# A nanobody against the helix-and-loop surface of a DUF458 protein

The nanobody covers a patch of helix and adjoining loops on its target, a DUF458 domain-containing protein from Thermotogales. Methionine, isoleucine and tyrosine side chains give this surface a hydrophobic core, while glutamates and exposed backbone offer polar partners.

Target sequence: MDRKSYNLNDGGERFKFKNPEYGSLEYEEMMKLIRNFCLGSEENRLIIGTDSKDHGSFVLFTTVIVVHKVGKGGMYFYTTRKENIYYDMKSRIFKEAQLSIEMANFLMGSMEEEDMEMISGIEIHIDVGENGPTKELIRSVVGYVNGSGYEVRIKPDSFAASKVADKHTG

Starting nanobody: QVQLVESGGGLVQAGGSLRLSCAASGSISSFFSVGWYRQAPGKQRELVAAIYTGNIIKYADSVKGRFTLSRDNAKNTVYLQMNSLKPEDTAVYYCNVKKGTSYWGQGTQVTVSS

Computed backbone of the complex, before any changes:
Amino acid sequence: MDRKSYNLNDGGERFKFKNPEYGSLEYEEMMKLIRNFCLGSEENRLIIGTDSKDHGSFVLFTTVIVVHKVGKGGMYFYTTRKENIYYDMKSRIFKEAQLSIEMANFLMGSMEEEDMEMISGIEIHIDVGENGPTKELIRSVVGYVNGSGYEVRIKPDSFAASKVADKHTG
Amino acid sequence: QVQLVESGGGLVQAGGSLRLSCAASGSISSFFSVGWYRQAPGKQRELVAAIYTGNIIKYADSVKGRFTLSRDNAKNTVYLQMNSLKPEDTAVYYCNVKKGTSYWGQGTQVTVSS
Repeated sequence: MDRKSYNLNDGGERFKFKNPEYGSLEYEEMMKLIRNFCLGSEENRLIIGTDSKDHGSFVLFTTVIVVHKVGKGGMYFYTTRKENIYYDMKSRIFKEAQLSIEMANFLMGSMEEEDMEMISGIEIHIDVGENGPTKELIRSVVGYVNGSGYEVRIKPDSFAASKVADKHTG
Repeated sequence: QVQLVESGGGLVQAGGSLRLSCAASGSISSFFSVGWYRQAPGKQRELVAAIYTGNIIKYADSVKGRFTLSRDNAKNTVYLQMNSLKPEDTAVYYCNVKKGTSYWGQGTQVTVSS
């Protein structure tokens, strides 16, 4: 699959980001906040995760971008998508992974070289683990994310991104 | 710890070509970025080209269309094919790998004579 196919849309105009302190943000506004947050730090990581909640007649997906300044803390941004289509558990987990990959691709494709220089790593967190109902999906969803070119973390190591996503899917 | 060994630099006439190689002691498919920087005398080090996680390649505007970055994950090697070289491409070229922190090679001199 061609990586560029994930950027068929108009990029930043398609995503509306949110932050609890700053409200609704366009891509350029979010990046300004990220630059200010990362200023003076040499190790800044992006963590992307998506979680979802079934509301009966629709499913709400929340994709979270966590900016982690190593040793100093973090800030986050999120975007929410409502889907009126039924998803069983397997399909929902793969949709969550797909949405995280799409966000990662969007960010990596949209950032200028200067912005890329301030980032030391990116990883995708998936809400599956050995001790839950999704354990049988681990290999396939990890393979899906790794095949898209990204490092992946699962439970329990994926706690931070999925915890934020839970707060905003409800 | 990652060690990087560059090769392929040298003296070339304007309009000529060179291919730089950088062999890494660890897997280059697991890094955030792998690429090349350069530093001309009296100037700051600048990005030339890098492959980022997600298989995204970025080039400096000054080299777009002339330089091609590629990698061979099985050999843990990244290549910079430099075509249509100009005197202003003269610099020391450094291989760089980033995972948490940056790792740098010793550099290889490229000199483009007019």

All structures and binding effects here are computed rather than measured, and may be mistaken. Residues are numbered sequentially along each chain, without an antibody scheme. Every swap is in the binder, and each mutant is built on and compared with the baseline, the best design so far.

## CDR2 and the neighbouring rim

The first mutant combines p.Ile56Trp and p.Lys58Arg in CDR2. Ile56 rests against target Met108, while Lys58 hydrogen-bonds to the backbone of target Gly109 and Met111 and lies along Met116. If the binder undergoes these swaps, its complex with the target is predicted to form more readily, and both enter the baseline.

Trp56 spreads across target Asn105, Met108 and Gly109 and hydrogen-bonds to Tyr150. Arg58 bonds to the backbone of target Met108 and Met111, keeps the Met116 contact and forms a salt bridge with Glu113. Broader packing and the new charge pair may both help, but their contributions cannot be separated.

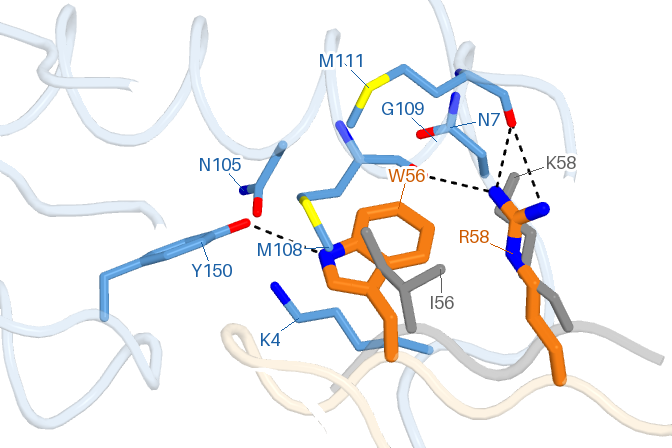
The swaps p.Ile56Trp and p.Lys58Arg, with old side chains in gray, new ones in orange, and target residues including Asn105, Met108, Met111 and Tyr150 in blue. These views use one predicted model apiece and draw its polar contacts as dashes; the discussion ignores those that don't recur across predictions.

Next come p.Ser30Asp in CDR1 and p.Tyr59Ile in CDR2. Ser30 grazes target Glu151, and Tyr59 has no lasting contact. This pair leaves predicted affinity about as it is, so the baseline stands.

Asp30 puts a negative charge near target Glu151, and Ile59 just reaches target Met1. Both positions seem peripheral, which may be why the like charges carry no evident cost.

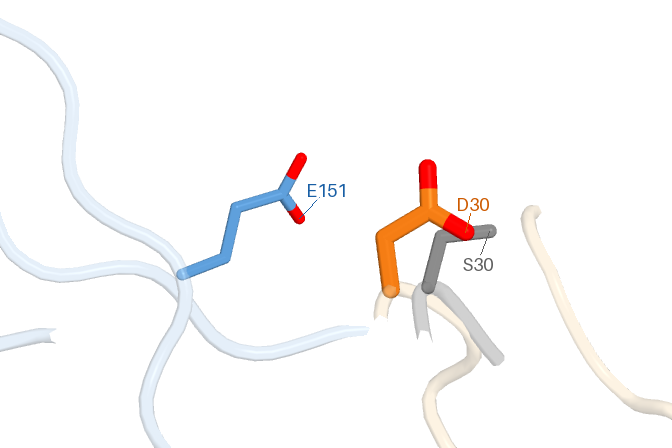
The swap p.Ser30Asp beside target Glu151.

The swaps p.Trp56Phe and p.Arg58Gln replace the ring that bonds to target Tyr150 and the arginine that engages target Met108, Met111, Glu113 and Met116. Following these swaps, modelled binding is reduced, and neither is kept.

Phe56 covers target Asn105, Met108 and Gly109 but has no ring nitrogen for the hydrogen bond. Gln58 only brushes target Lys4 and Glu113. The near loss of contact at position 58 is a plausible cause, though this mutant does not isolate it.

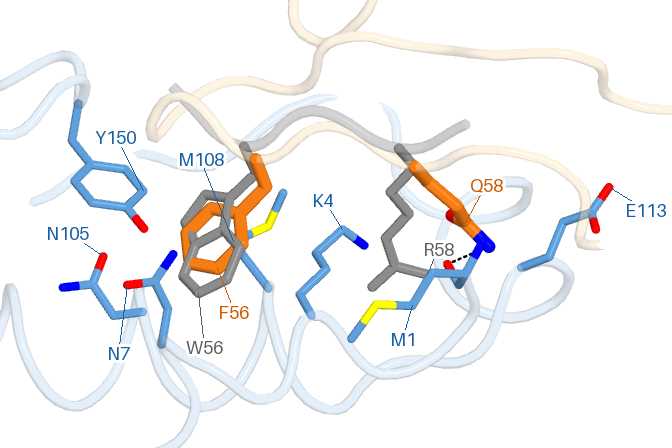
The swaps p.Trp56Phe and p.Arg58Gln among target residues including Asn105, Met108, Glu113 and Tyr150.

## In and around the hydrophobic patch

Another mutant joins p.Phe32Tyr in CDR1 with p.Thr53Arg in CDR2. Phe32 nestles against target Met108 and the stretch from Ile119 to Ile122. Thr53 touches target Ile122 and Tyr150 and bonds to the Gly149 backbone. Against the baseline, predicted affinity is far lower, and the mutant is dropped.

Both new residues keep those contacts, with Tyr32 adding a bond to the target's Met116 backbone and Arg53 reaching target Glu151. Elsewhere, binder Gly100 gains a bond to target Ser120, but Trp56 loses its bond to target Tyr150, and Lys98 its bond to target Ile119. The added bulk may strain the surrounding fit.

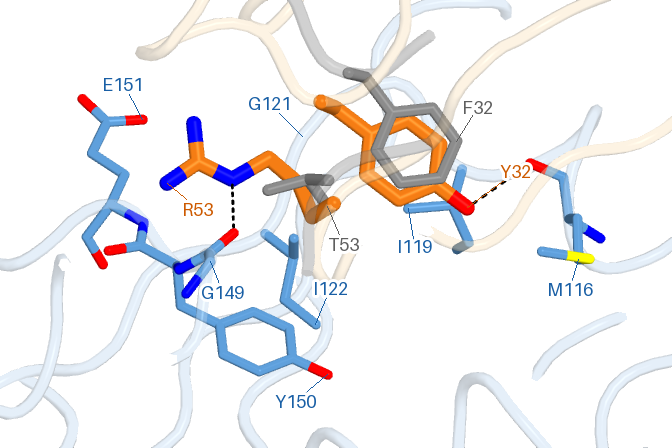
The swaps p.Phe32Tyr and p.Thr53Arg with target residues including Met116, Ile122, Tyr150 and Glu151.

Now consider p.Ile57Glu in CDR2 with p.Gly100His in CDR3. Ile57 has no stable partner, and Gly100 lightly touches target Glu42, Glu43 and Ser120. This variant is about the same as the baseline in computed binding and is not adopted.

Glu57 forms a salt bridge with target Arg3, and binder Trp56 picks up target Ser5. His100 makes only glancing contacts, now including target Arg45. A salt bridge at the rim may barely repay the cost of taking its charges out of water.

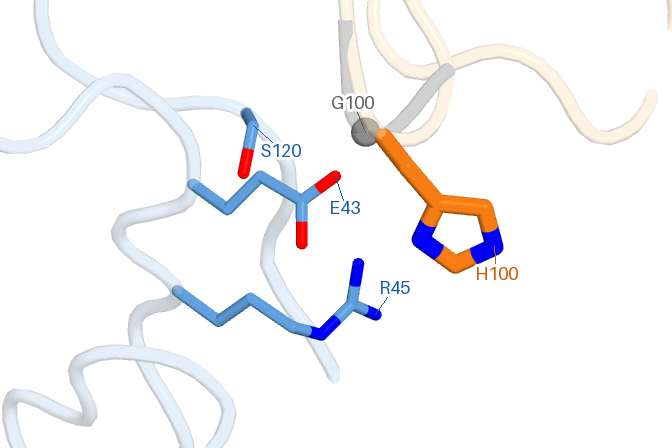
The swap p.Gly100His near target Glu43, Arg45 and Ser120.

The single swap p.Thr53Ser removes a methyl group from the residue that meets target Ile122, Tyr150 and the Gly149 backbone. With this change, the complex is expected to form more readily, and Ser53 joins the baseline.

Ser53 retains only the contact with target Tyr150, so the contacts do not explain the gain. One possibility is that a smaller side chain lets CDR2 settle more comfortably.

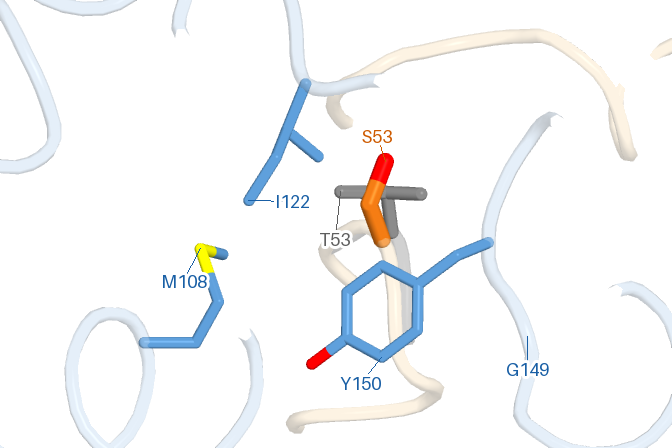
The swap p.Thr53Ser with target Met108, Ile122, Gly149 and Tyr150.

Next door, p.Gly54Met adds a side chain to a residue whose backbone hydrogen-bonds to that of target Gly149. The swap greatly weakens predicted affinity, so Gly54 stays.

Met54 makes no persistent contact. Binder Arg58 also loses its salt bridge with target Glu113, and Lys98 its contact with target Ser120. Glycine probably permits a close approach or a backbone shape that methionine cannot match.

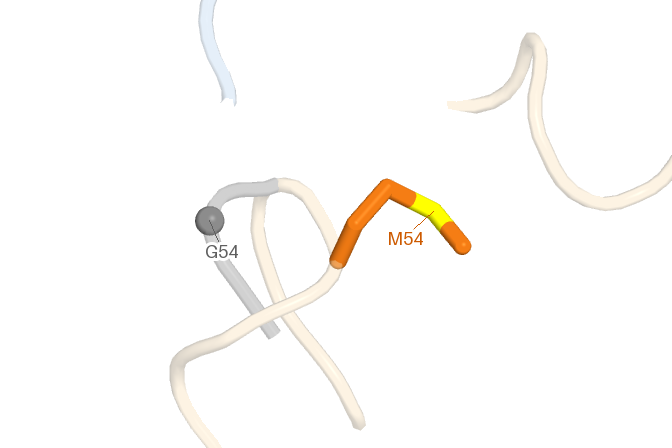
The swap p.Gly54Met, with the old binder laid onto the new pose and no target residue close enough to draw.

The pair p.Phe32Pro and p.Asn55Asp alters the ring lying on target Met108 and Ile119 to Ile122, along with a CDR2 residue that skims target Ser148 and Gly149. Following these swaps, predicted binding is sharply reduced, and the baseline is unchanged.

The mutant cannot be placed reliably on the target, so its contacts are unknown. Proline removes the aromatic ring and constrains the backbone, which could unseat CDR1, although Asp55 may contribute.

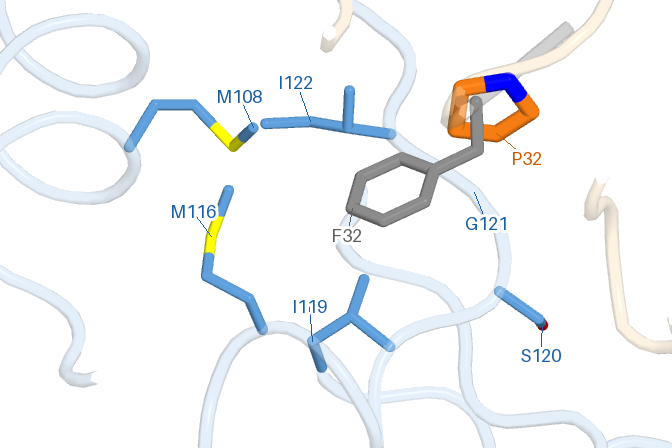
The p.Phe32Pro variant laid onto the earlier design's pose, with target Met108, Met116 and Ile119 to Ile122.

The same positions next receive p.Phe32Ser and p.Asn55Gly, shrinking both the ring on the hydrophobic patch and the asparagine at its edge. Computed affinity is far lower than the baseline's, and these swaps are discarded.

Again no dependable model of the complex emerges. Losing Phe32 is the likelier cause, given its extensive packing, but both mutants also change Asn55.

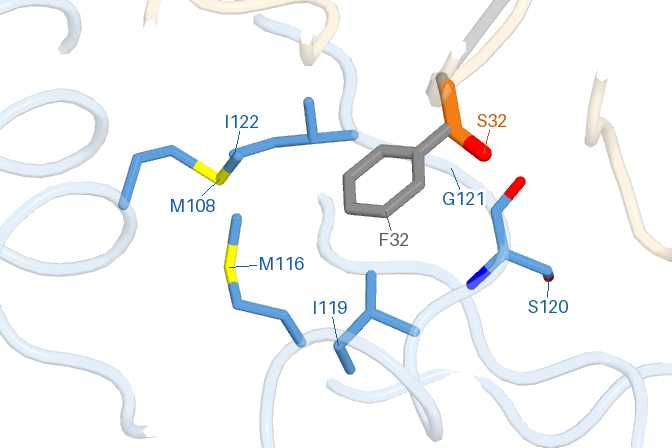
The p.Phe32Ser variant laid onto the earlier design's pose, with target Met108, Met116 and Ile119 to Ile122.

## The helical face and the loop at target Ser120

The next mutant carries p.Ser33Arg in CDR1 and p.Trp56Phe. Ser33 has no regular contact, while Trp56 lies against target Tyr6, Asn105, Met108 and Gly109 and bonds to Tyr150. This variant is predicted to be a stronger binder than the baseline, and both swaps are carried forward.

Arg33 forms a salt bridge with target Glu117. Phe56 gives up target Tyr6 and Tyr150 but keeps the helix contacts. The new charge pair is an appealing explanation, though Arg33 is not tested alone. The tryptophan's hydrogen bond appears dispensable in this setting.

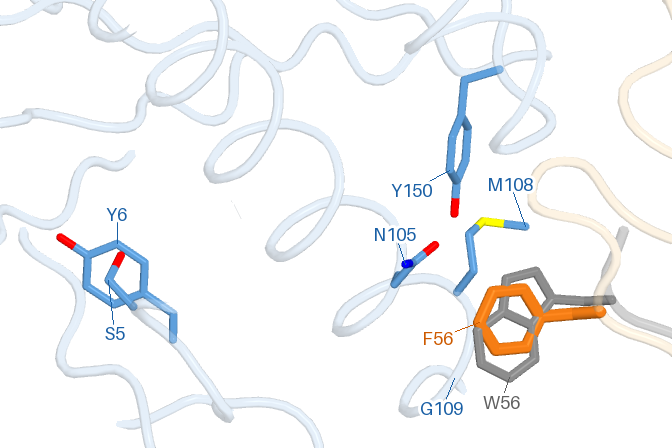
The swap p.Trp56Phe with target residues including Tyr6, Asn105, Met108, Gly109 and Tyr150.

In p.Ser53Arg with p.Gly100Leu, the outgoing serine touches target Tyr150, and the glycine now shares a backbone hydrogen bond with target Ser120. If the binder takes both swaps, the modelled complex forms less readily, so neither is retained.

Arg53 leans on target Ile122 instead, and Leu100 loses the backbone bond, keeping only faint contacts. Binder Phe32 gains target Met116. Crowding at position 53 would fit the earlier mutants there, but the lost bond may matter too.

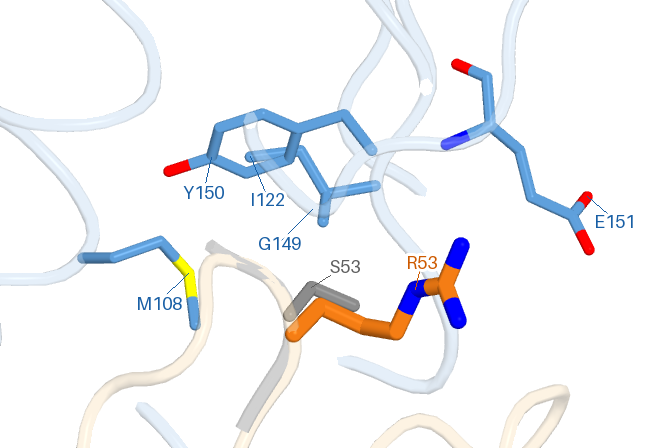
The swap p.Ser53Arg with target residues including Ile122, Tyr150 and Glu151.

In CDR3, p.Lys98Arg and p.Lys99Arg both preserve charge. Lys98 bonds to the backbone of target Glu117 and Ile119 and rests on Ser120, which binder Lys99 grazes. The pair leaves expected affinity essentially as it is, and the lysines remain.

Arg98 trades the bond to target Ile119 for one to the Glu42 backbone, while Arg99 stays marginal. This looks like an even exchange.

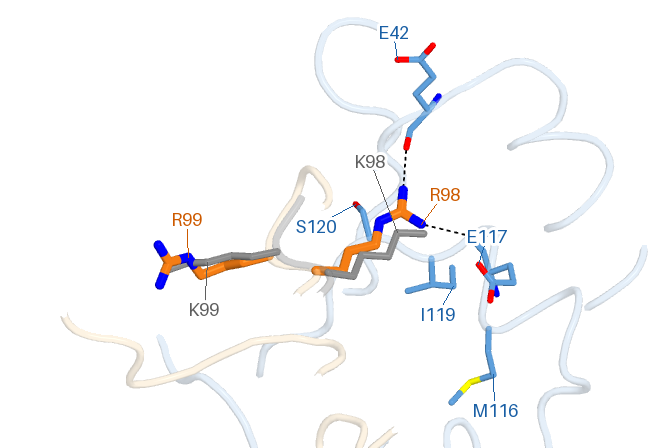
The swaps p.Lys98Arg and p.Lys99Arg with target residues including Glu42, Glu117, Ile119 and Ser120.

## The flanks at target Glu113 and Glu151

Back in CDR2, p.Asn55Leu accompanies p.Arg58Leu. Asn55 skims target Gly147 to Gly149, and Arg58 bonds to the backbone of target Met108 and Met111 while lying on Met116. Following these swaps, computed binding is greatly reduced, and the baseline holds.

Leu55 contacts target Gly149 and Leu58 meets target Glu113, but the binder shifts and Gly54 loses its backbone bond to target Gly149. That displacement may explain the drop, and either leucine could cause it.

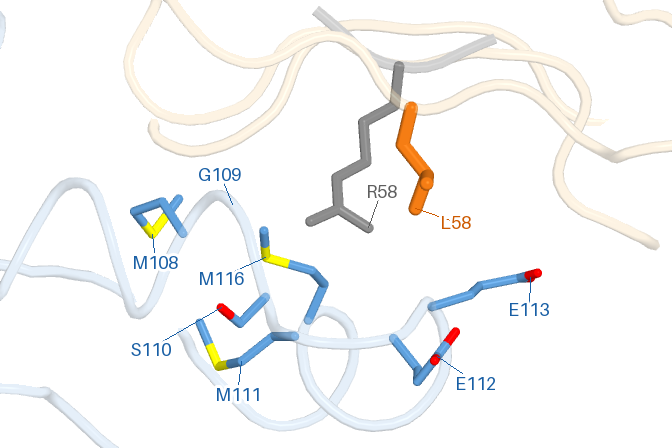
The swap p.Arg58Leu with target residues including Met108, Met111, Glu113 and Met116.

The swaps p.Ser30Met and p.Lys99Arg change residues in slight contact with target Glu151 and Ser120, respectively. Predicted affinity is similar to the baseline's, so the mutant is set aside.

Met30 lies against target Gly149 and Glu151, and Arg99 forms a salt bridge with that same glutamate. Holding these flexible side chains still may cost about as much as their contacts return.

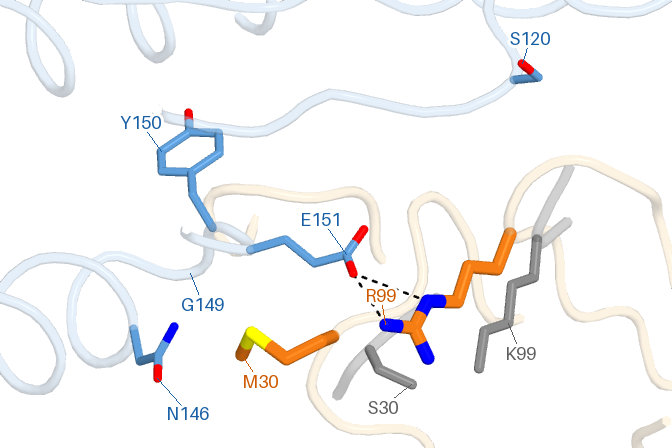
The swaps p.Ser30Met and p.Lys99Arg with target residues including Ser120, Gly149 and Glu151.

On its own, p.Arg58Tyr replaces the side chain that touches target Met116 and bonds to the Met108 and Met111 backbone. This variant is scarcely different from the baseline in predicted binding, and Arg58 stays.

Tyr58 rests on target Glu113, while binder Phe56 gains contacts with target Met1, Arg3 and Tyr6. New packing may offset the lost bonds, so position 58 does not seem to require a positive charge.

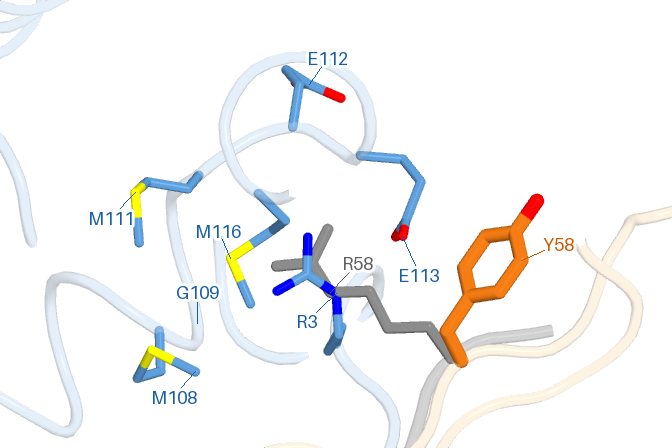
The swap p.Arg58Tyr with target residues including Arg3, Met108, Glu113 and Met116.

## The whole interface

The best design carries p.Ser33Arg, p.Thr53Ser, p.Ile56Phe and p.Lys58Arg. It is predicted to bind far better than the starting nanobody, and its interface is modelled with confidence.

Final nanobody: QVQLVESGGGLVQAGGSLRLSCAASGSISSFFRVGWYRQAPGKQRELVAAIYSGNFIRYADSVKGRFTLSRDNAKNTVYLQMNSLKPEDTAVYYCNVKKGTSYWGQGTQVTVSS

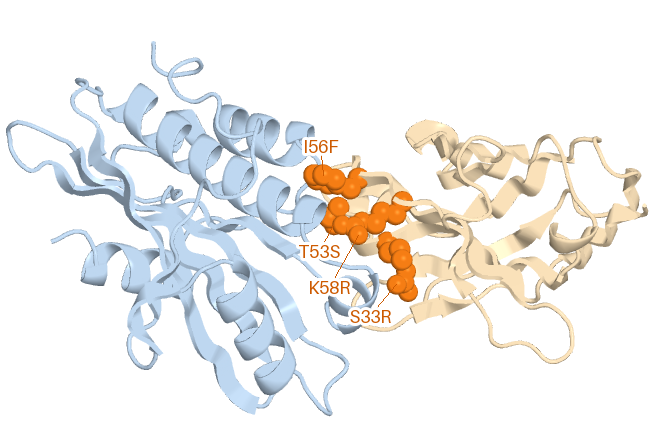
The final complex, with the target in pale blue, the binder in pale orange and side chains that differ from the start as orange spheres.

The predictions favor aromatic packing around target Met108, supplied by binder Phe32, Tyr52 and either phenylalanine or tryptophan at position 56. Beside target Gly149 and Tyr150 they favor small residues, with Ser53 and Gly54 each supported by a single swap.

Around that core, the preferred design meets target Glu117 with Arg33 and framework Tyr37, and engages the target's backbone through Arg58, Lys98 and Gly100. Tyrosine at 58 and arginine at 98 appear tolerated, while extra rim contacts bring little predicted benefit.

The predictions argue against bulk at position 54. From paired swaps only, they also discourage replacing Phe32, placing arginine at 53, or putting glutamine or leucine at 58.